Side-chain changes in a minibinder against an Acinetobacter DUF2947 domain-containing protein

Target sequence: MIMDLKSLKECTIPFDQFPLHWRFDDESYTKLNQIHLDQIKPIVPKAAKFLWQYSSEITKNLTLRQNFNRFREISVEDETIKKWLFHTGLAFQQDVYIVWQTDTAIITKWKIFVKFFNAFYYFPDEISIFDSNLNWGLVIHDGKVIFGSNTYD

Starting binder sequence: YNWKLNDKSKDRKAALVRGIKRKIGVESGIADEFIQKLENATQEQAEKTIEEFEEILREARKQ

Backbone model:
Amino acid sequence: MIMDLKSLKECTIPFDQFPLHWRFDDESYTKLNQIHLDQIKPIVPKAAKFLWQYSSEITKNLTLRQNFNRFREISVEDETIKKWLFHTGLAFQQDVYIVWQTDTAIITKWKIFVKFFNAFYYFPDEISIFDSNLNWGLVIHDGKVIFGSNTYD
Amino acid sequence: YNWKLNDKSKDRKAALVRGIKRKIGVESGIADEFIQKLENATQEQAEKTIEEFEEILREARKQ
């Protein structure tokens, strides 16, 4: 199968095969109701490896302040993190890829990530988030959340 | 008892190994020590070891 960034929405696995399912479906941690859980689509490991190439480039660009014209940053431990994420202005219903490791990624809605941030991030996670258009990127790296975007204002 | 790590501990192990290598350095041997301590750990021993090394990384990130 030839993969491109826009076709990855079709490359999902059953949720119970996702190594990080425990973050979303276990009462010991964060348990999402079924309506929200259905919006989290784990990506098959081979397709996640493809996404990792973008994750690596986005992490480099954001940590070096390259290839975007605007950068914002906050501590991942800042108690206002959800409000800060909301104020990025990203469309709530847009699909985003979230990548933890070379074989571990999901697609979900931006609103699900913001609403349930504490299920997606556990210390000492490093995470990248982007969409198929690559007009922006977000990383959690070394305890910092860095958001890069292009605006013409 | 079970010698296999549960899904949470597998996830936390992988994240911690990466964080230690990146922040403290591969040459410190700390990531290798962490991995070695987990090779034959019970689930309970692994959880305690993970907590210990999480604290090491937290302290390193404060600098």

All structures and binding effects described here were computed from predicted complexes, and none was measured.

The first variant, Leu16Arg, changed a binder helix 1 residue that grazed target Pro124. The model suggested much looser binding than for the starting design, the initial baseline, and gave no reliable complex. A long, charged side chain probably suited the nonpolar proline ring poorly.

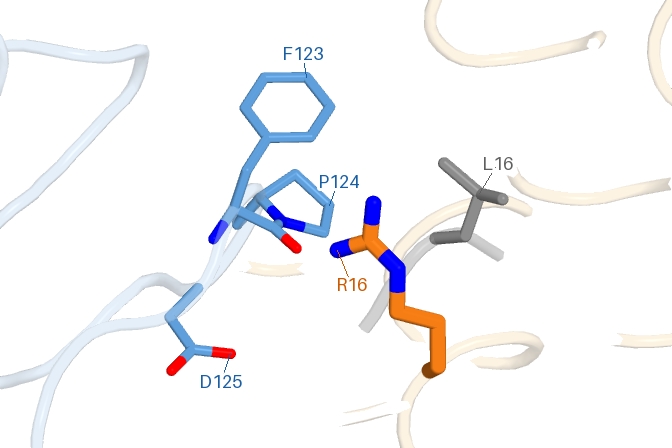
Leu16Arg overlaid on the earlier pose near target Phe123, Pro124 and Asp125, with the old side chain gray, the new one orange and target residues blue. Throughout, dashed lines are the polar contacts of just the one model drawn; the text goes by what most predictions agree on, which may be fewer bonds.

In Ala15Gln + Glu54Asp + Arg61Lys, binder Ala15 had rested on target Pro124 and Glu54 on Phe123. Binder Arg61, in helix 3, had touched Phe123, hydrogen-bonded to the Pro124 backbone and formed a salt bridge with Asp142. Modelled with the target, the variant seemed a far weaker binder. No dependable pose emerged; glutamine may have crowded the space alanine occupied.

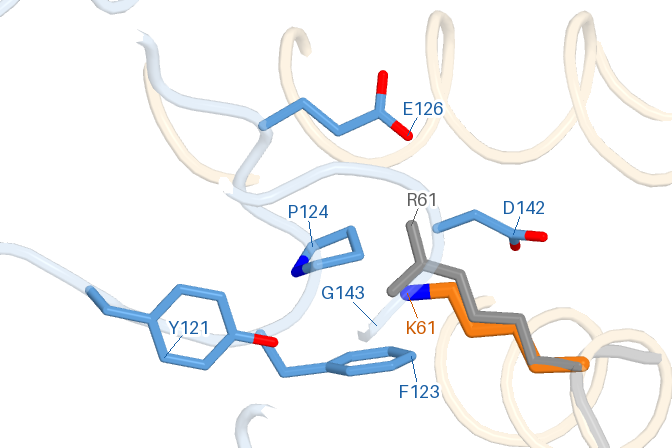
Arg61Lys overlaid on the earlier pose near target Phe123, Pro124 and Asp142.

Lys23Gln + Leu57Gln + Arg58Gln replaced the binder's lysine paired with target Asp142, its leucine against Phe123 and Pro124, and its arginine against Phe123. Set against the baseline, predicted binding was far inferior. The binder could not be placed with confidence, plausibly because neutral, polar glutamines supplied neither the charge nor the hydrophobic cover.

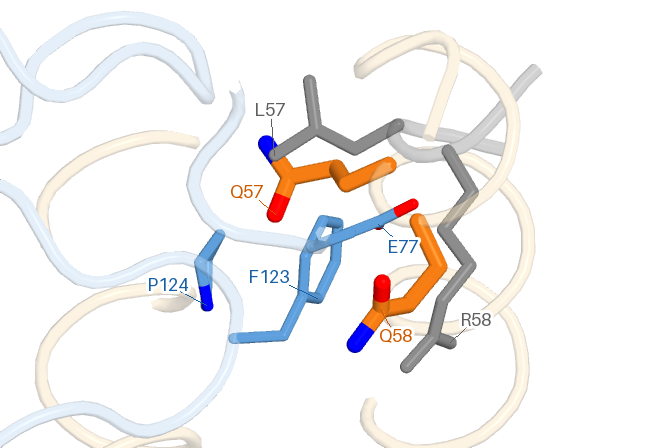
Leu57Gln and Arg58Gln overlaid on the earlier pose near target Glu77, Phe123 and Pro124.

Arg61Met changed only the binder arginine that met target Phe123, Pro124 and Asp142. The predicted result was an improvement, and it became the baseline. Met61 gave up the salt bridge and hydrogen bond but still lay against Phe123 and Asp142. Elsewhere, binder Arg12 gained hydrogen bonds to the backbone of target Tyr122 and Phe123, despite nearing the like-charged Arg23, while binder Asp11 lost its hydrogen bond to Trp22. Methionine's flexible, nonpolar chain may have suited the phenyl ring and let the binder settle differently.

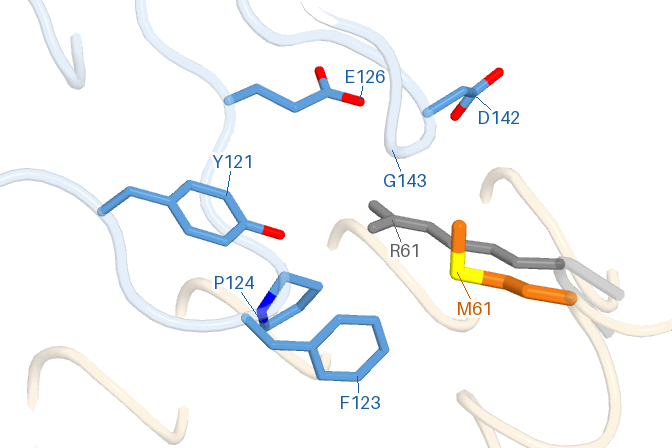
Arg61Met beside target Phe123, Pro124 and Asp142.

Ser9Asn + Lys13Gly + Glu54Lys altered two binder residues without lasting target contact, along with Glu54, which now only brushed target Phe123. The predicted hold on the target was tighter, and all three changes were carried forward. Lys54 lay against Phe123, although binder Ala15 and Leu16 eased away from Pro124. Lysine's longer chain and positive charge may have suited this acidic region, but its contribution was not isolated.

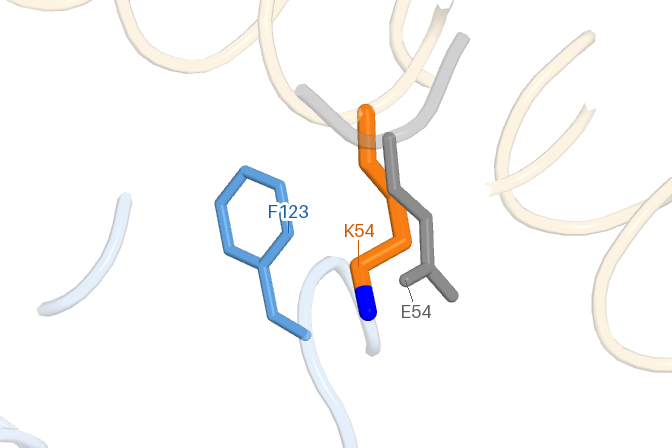
Glu54Lys beside target Phe123.

In Lys8Ile + Lys54Asp + Arg58Ile, binder Lys8 had lain against target Trp22 and Tyr29, hydrogen-bonding to the latter. Binder Lys54 and Arg58 had touched Phe123, with Arg58 also pairing with Glu77. Predicted binding became much worse, and no credible complex formed. Trading long, basic side chains for shorter ones probably cost both reach and charge complementarity.

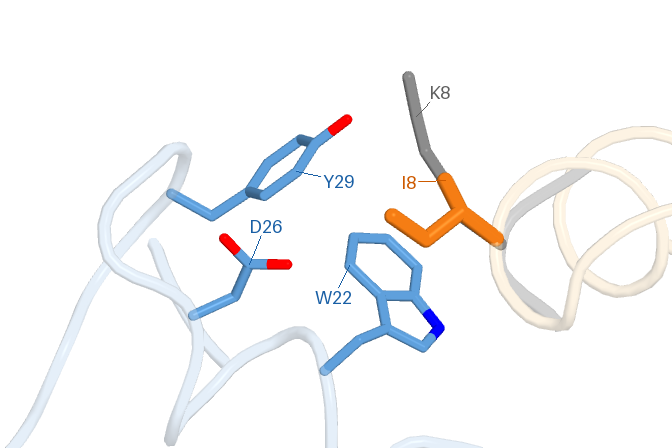
Lys8Ile near target Trp22, Asp26 and Tyr29.

Arg12Lys + Ala15Asp + Arg22Ala all fell in binder helix 1. Arg12 had bonded to the target's Tyr122 and Phe123 backbone and paired with Asp125, Ala15 had skimmed Pro124 and Asp125, and Arg22 had touched His141. The model suggested greatly loosened binding and left the pose uncertain. Lysine lacks arginine's broad hydrogen-bonding group, and the new aspartate may have repelled target Asp125.

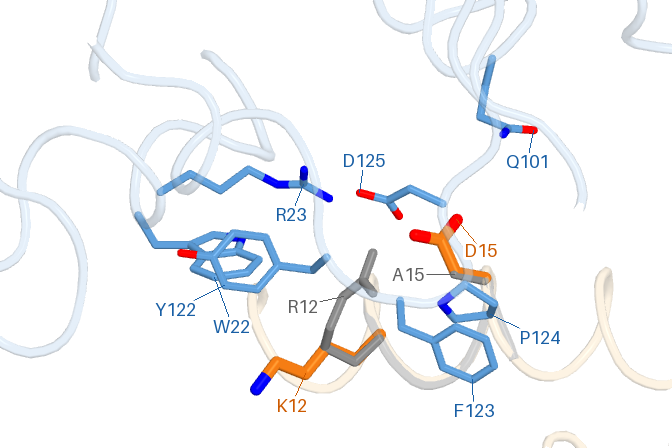
Arg12Lys and Ala15Asp overlaid on the earlier pose near target Tyr122, Phe123, Pro124 and Asp125.

Lys8Arg + Lys23Asn + Lys54Glu replaced binder lysines that lay against target Trp22 and Tyr29, lightly against Asp142, and against Phe123, respectively. In the modelled complex, the variant appeared a weaker binder. Arg8 kept Trp22 but left Tyr29 for a salt bridge with Asp26 and a hydrogen bond to Ser28, while Glu54 hydrogen-bonded to Tyr122. Binder Arg12, however, lost its bonds to the target backbone, which may have outweighed these additions.

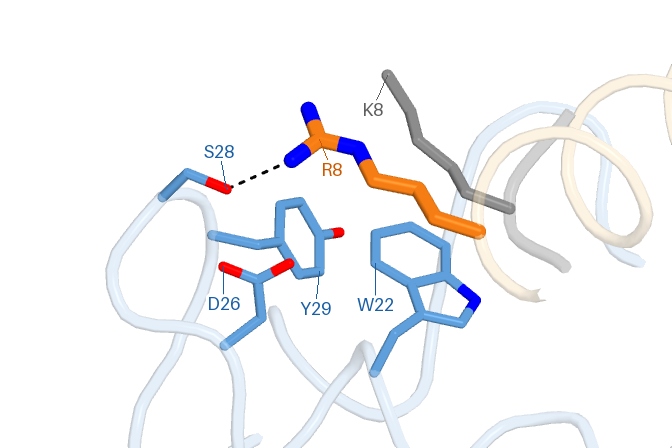
Lys8Arg among target Trp22, Asp26, Ser28 and Tyr29.

In Lys8Met + Arg18Pro + Arg22Val, binder Lys8 had met target Trp22 and Tyr29, Arg18 had met Gln101, and Arg22 had met His141. Computed binding was far inferior to the baseline's, with no trustworthy pose. Proline may have distorted helix 1, and three positive charges were also lost.

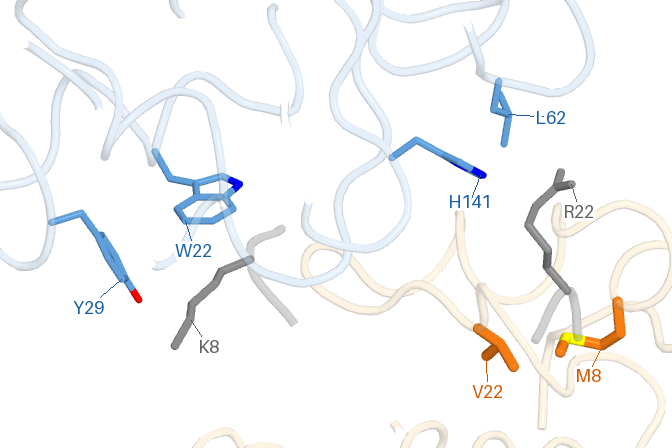
Arg22Val and Lys8Met overlaid on the earlier pose near target Trp22, Tyr29, Leu62 and His141.

Glu59Lys reversed the charge of a binder helix 3 residue with no persistent target contact. The change was predicted to be neutral and was not kept. Binder Lys23 gained a salt bridge with target Asp142, but Lys59 itself stayed clear of the target, which probably explained the small effect.

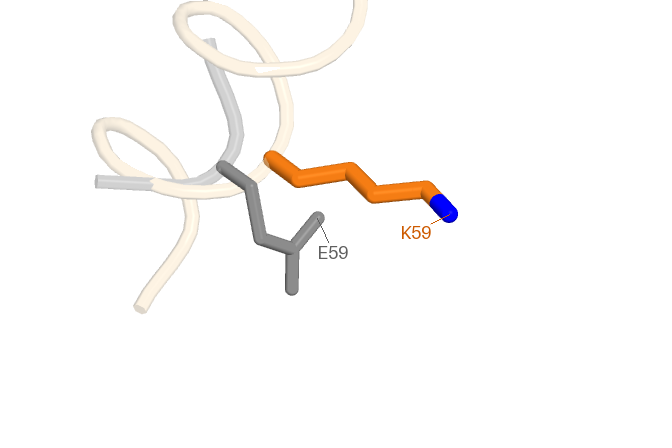
Glu59Lys, with no target residue close enough to be drawn.

In Asp11Ser + Leu16Trp + Lys54Arg, binder Asp11 had lain against target Leu20 and Trp22 and paired with Arg23. Binder Leu16 had grazed Pro124, and Lys54 had touched Phe123. The expected hold was far looser, and the model found no convincing placement. Serine could not preserve the salt bridge, and tryptophan may have been too bulky beside Pro124.

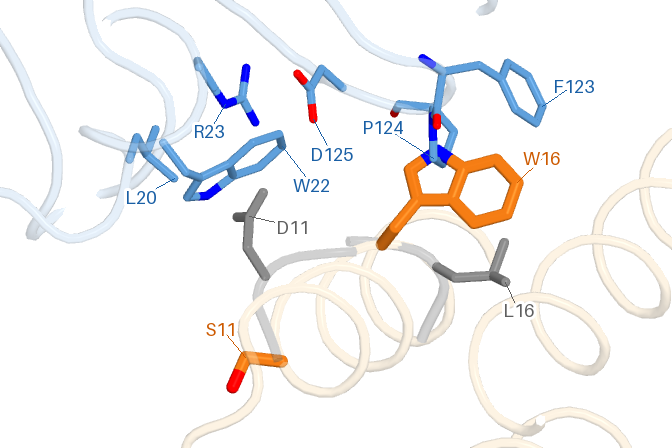
Asp11Ser and Leu16Trp overlaid on the earlier pose near target Trp22, Arg23 and Pro124.

Asp11Trp + Ala15Gly + Arg18Trp changed the binder residues beside target Leu20, Trp22 and Arg23, beside Pro124 and Asp125, and beside Gln101, respectively. Predicted binding worsened greatly, again without a reliable complex. The large rings may have crowded the interface while removing the pairing with Arg23, and glycine tends to destabilize helices.

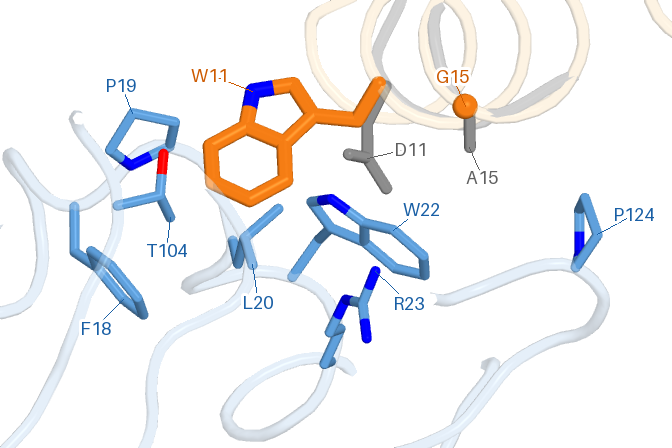
Asp11Trp and Ala15Gly overlaid on the earlier pose near target Leu20, Trp22, Arg23 and Pro124.

In Ala14Ser + Phe34Leu + Arg58Tyr, binder Ala14 and the helix 2 residue Phe34 had made no regular target contact, whereas Arg58 had paired with target Glu77 and touched Phe123. The model suggested tighter binding, and this variant became the baseline. Tyr58 lay against both target residues and hydrogen-bonded to Glu77. Binder Ala15 and Leu16 returned to Pro124, and Lys23 closed on Asp142. Tyrosine plausibly served both neighbors, offering a ring to one and a hydroxyl to the other, although the accompanying changes may have contributed.

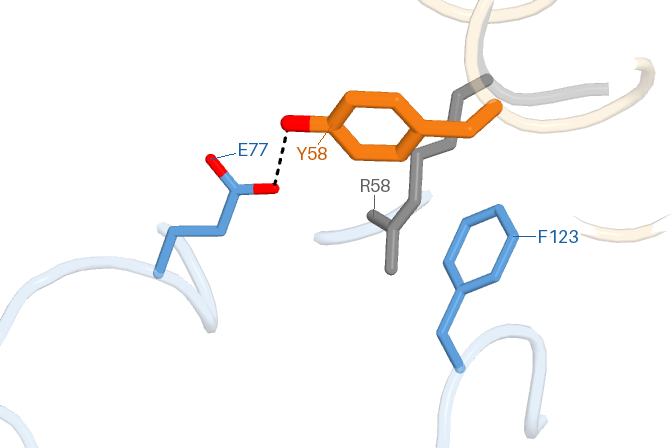
Arg58Tyr beside target Glu77 and Phe123.

In Arg22Lys + Leu57Gln + Tyr58Asp, binder Arg22 had by now paired with target Glu126 and Asp142, Leu57 had covered Phe123 and Pro124, and Tyr58 had engaged Glu77 and Phe123. The modelled variant seemed a much weaker binder. Its pose shifted: Lys22 retained only Asp142, Gln57 scarcely reached Phe123, and Asp58 lost contact. Stripping the hydrophobic cover from Phe123 and placing an acid near Glu77 were likely causes.

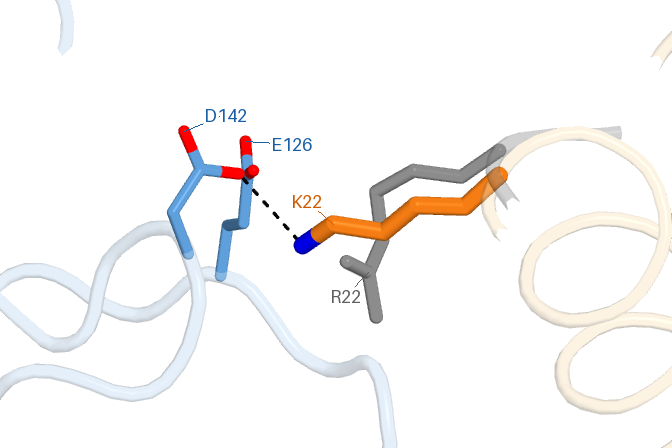
Arg22Lys near target Glu126 and Asp142, with the old binder overlaid on the new pose.

Arg18Thr shortened the binder side chain that rested against target Gln101. Compared with the baseline, predicted binding was far inferior. Thr18 made no lasting contact, binder Arg12 came away from target Trp22 and the Tyr122 side chain, and binder Tyr58 lost its hydrogen bond to Glu77. Arginine's reach or charge may therefore have steadied the wider interface.

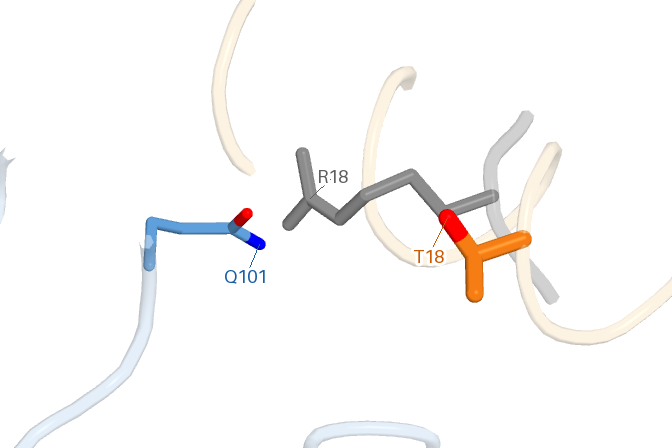
Arg18Thr near target Gln101.

Arg18Gln + Arg22Met + Lys54Met neutralized the binder residues that met target Gln101, the Glu126 and Asp142 pair, and Phe123, respectively. The computed result was a large setback. Gln18 made only glancing contacts, Met22 lay against Leu62 and Glu126, and Met54 against Phe123 and Pro124. The added nonpolar contact apparently could not offset the lost positive charge and salt bridges.

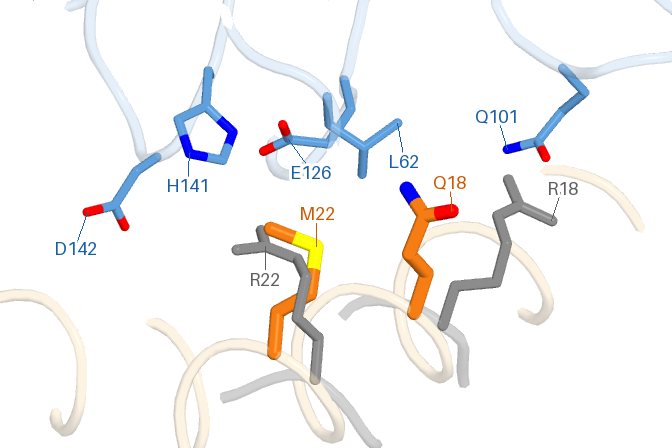
Arg22Met and Arg18Gln near target Leu62, Gln101, Glu126 and Asp142.

In Asp11Asn + Arg12Leu + Leu16Gln, binder Asp11 had paired with target Arg23, and Leu16 had touched Pro124. Binder Arg12 had lain against Trp22 and Tyr122 while bonding to Asp125 and the nearby backbone. The predicted hold was much looser, with no well-defined pose. Dismantling this polar network in helix 1 was the likely reason.

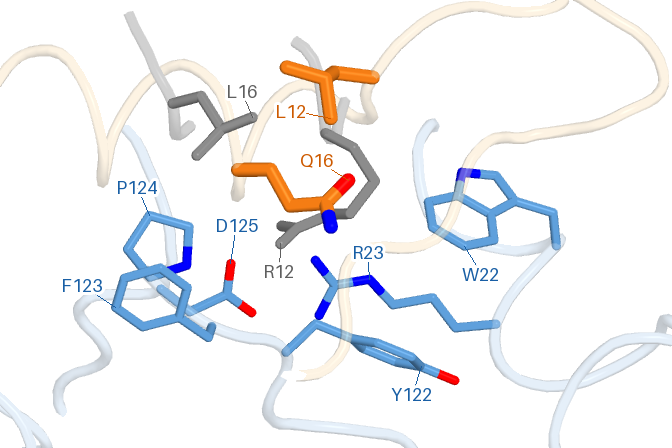
Arg12Leu and Leu16Gln near target Trp22, Tyr122, Pro124 and Asp125.

Asp7Glu + Leu16Met + Met61Leu made conservative changes to binder residues that hydrogen-bonded to target His21, touched Pro124, and touched Phe123 and Asp142, respectively. Predicted binding became much worse. Each new residue kept its predecessor's partners, so the contacts did not explain the decline.

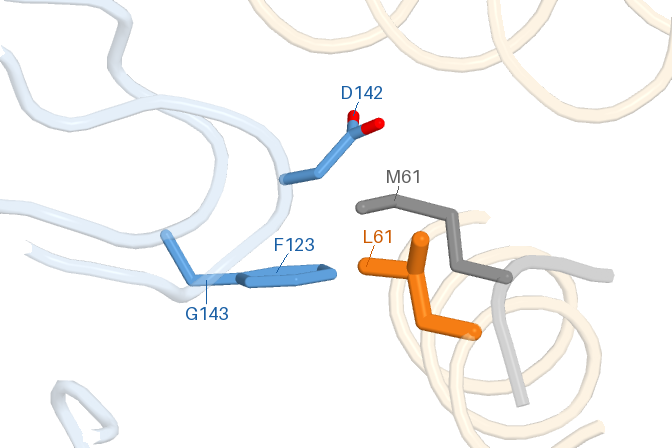
Met61Leu beside target Phe123, Asp142 and Gly143.

The best design carried Ser9Asn + Lys13Gly + Ala14Ser + Phe34Leu + Glu54Lys + Arg58Tyr + Arg61Met. It had a confidently modelled interface and was predicted to bind far better than the starting design.

Final binder sequence: YNWKLNDKNKDRGSALVRGIKRKIGVESGIADELIQKLENATQEQAEKTIEEFKEILYEAMKQ

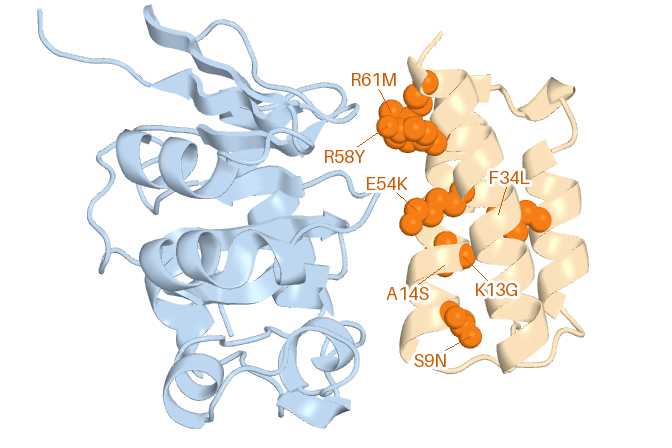
The final complex, with the target pale blue, the binder pale orange and side chains that differ from the start as orange spheres.

Overall, the predictions favored nonpolar cover for target Phe123 and Pro124, supplied by binder Leu57, Met61, small Ala15, Leu16 and the chain of Lys54, with Tyr58 also donating a hydrogen bond to Glu77. Along helix 1 they favored long, basic side chains: Arg12 at target Asp125 and the Tyr122 and Phe123 backbone, Arg18 at Gln101, Arg22 at Glu126 and Asp142, and Lys23 at Asp142. Binder Asp7, Lys8 and Asp11 provided polar partners for target His21, Tyr29 and Arg23, respectively.

The predictions disfavored arginine at binder position 16 and threonine at 18. Less certainly, because these changes came in groups, they argued against losing the charge at 11, shortening the arginines at 12 and 22, replacing Ala15, making 57 polar, or placing acids at 54 and 58.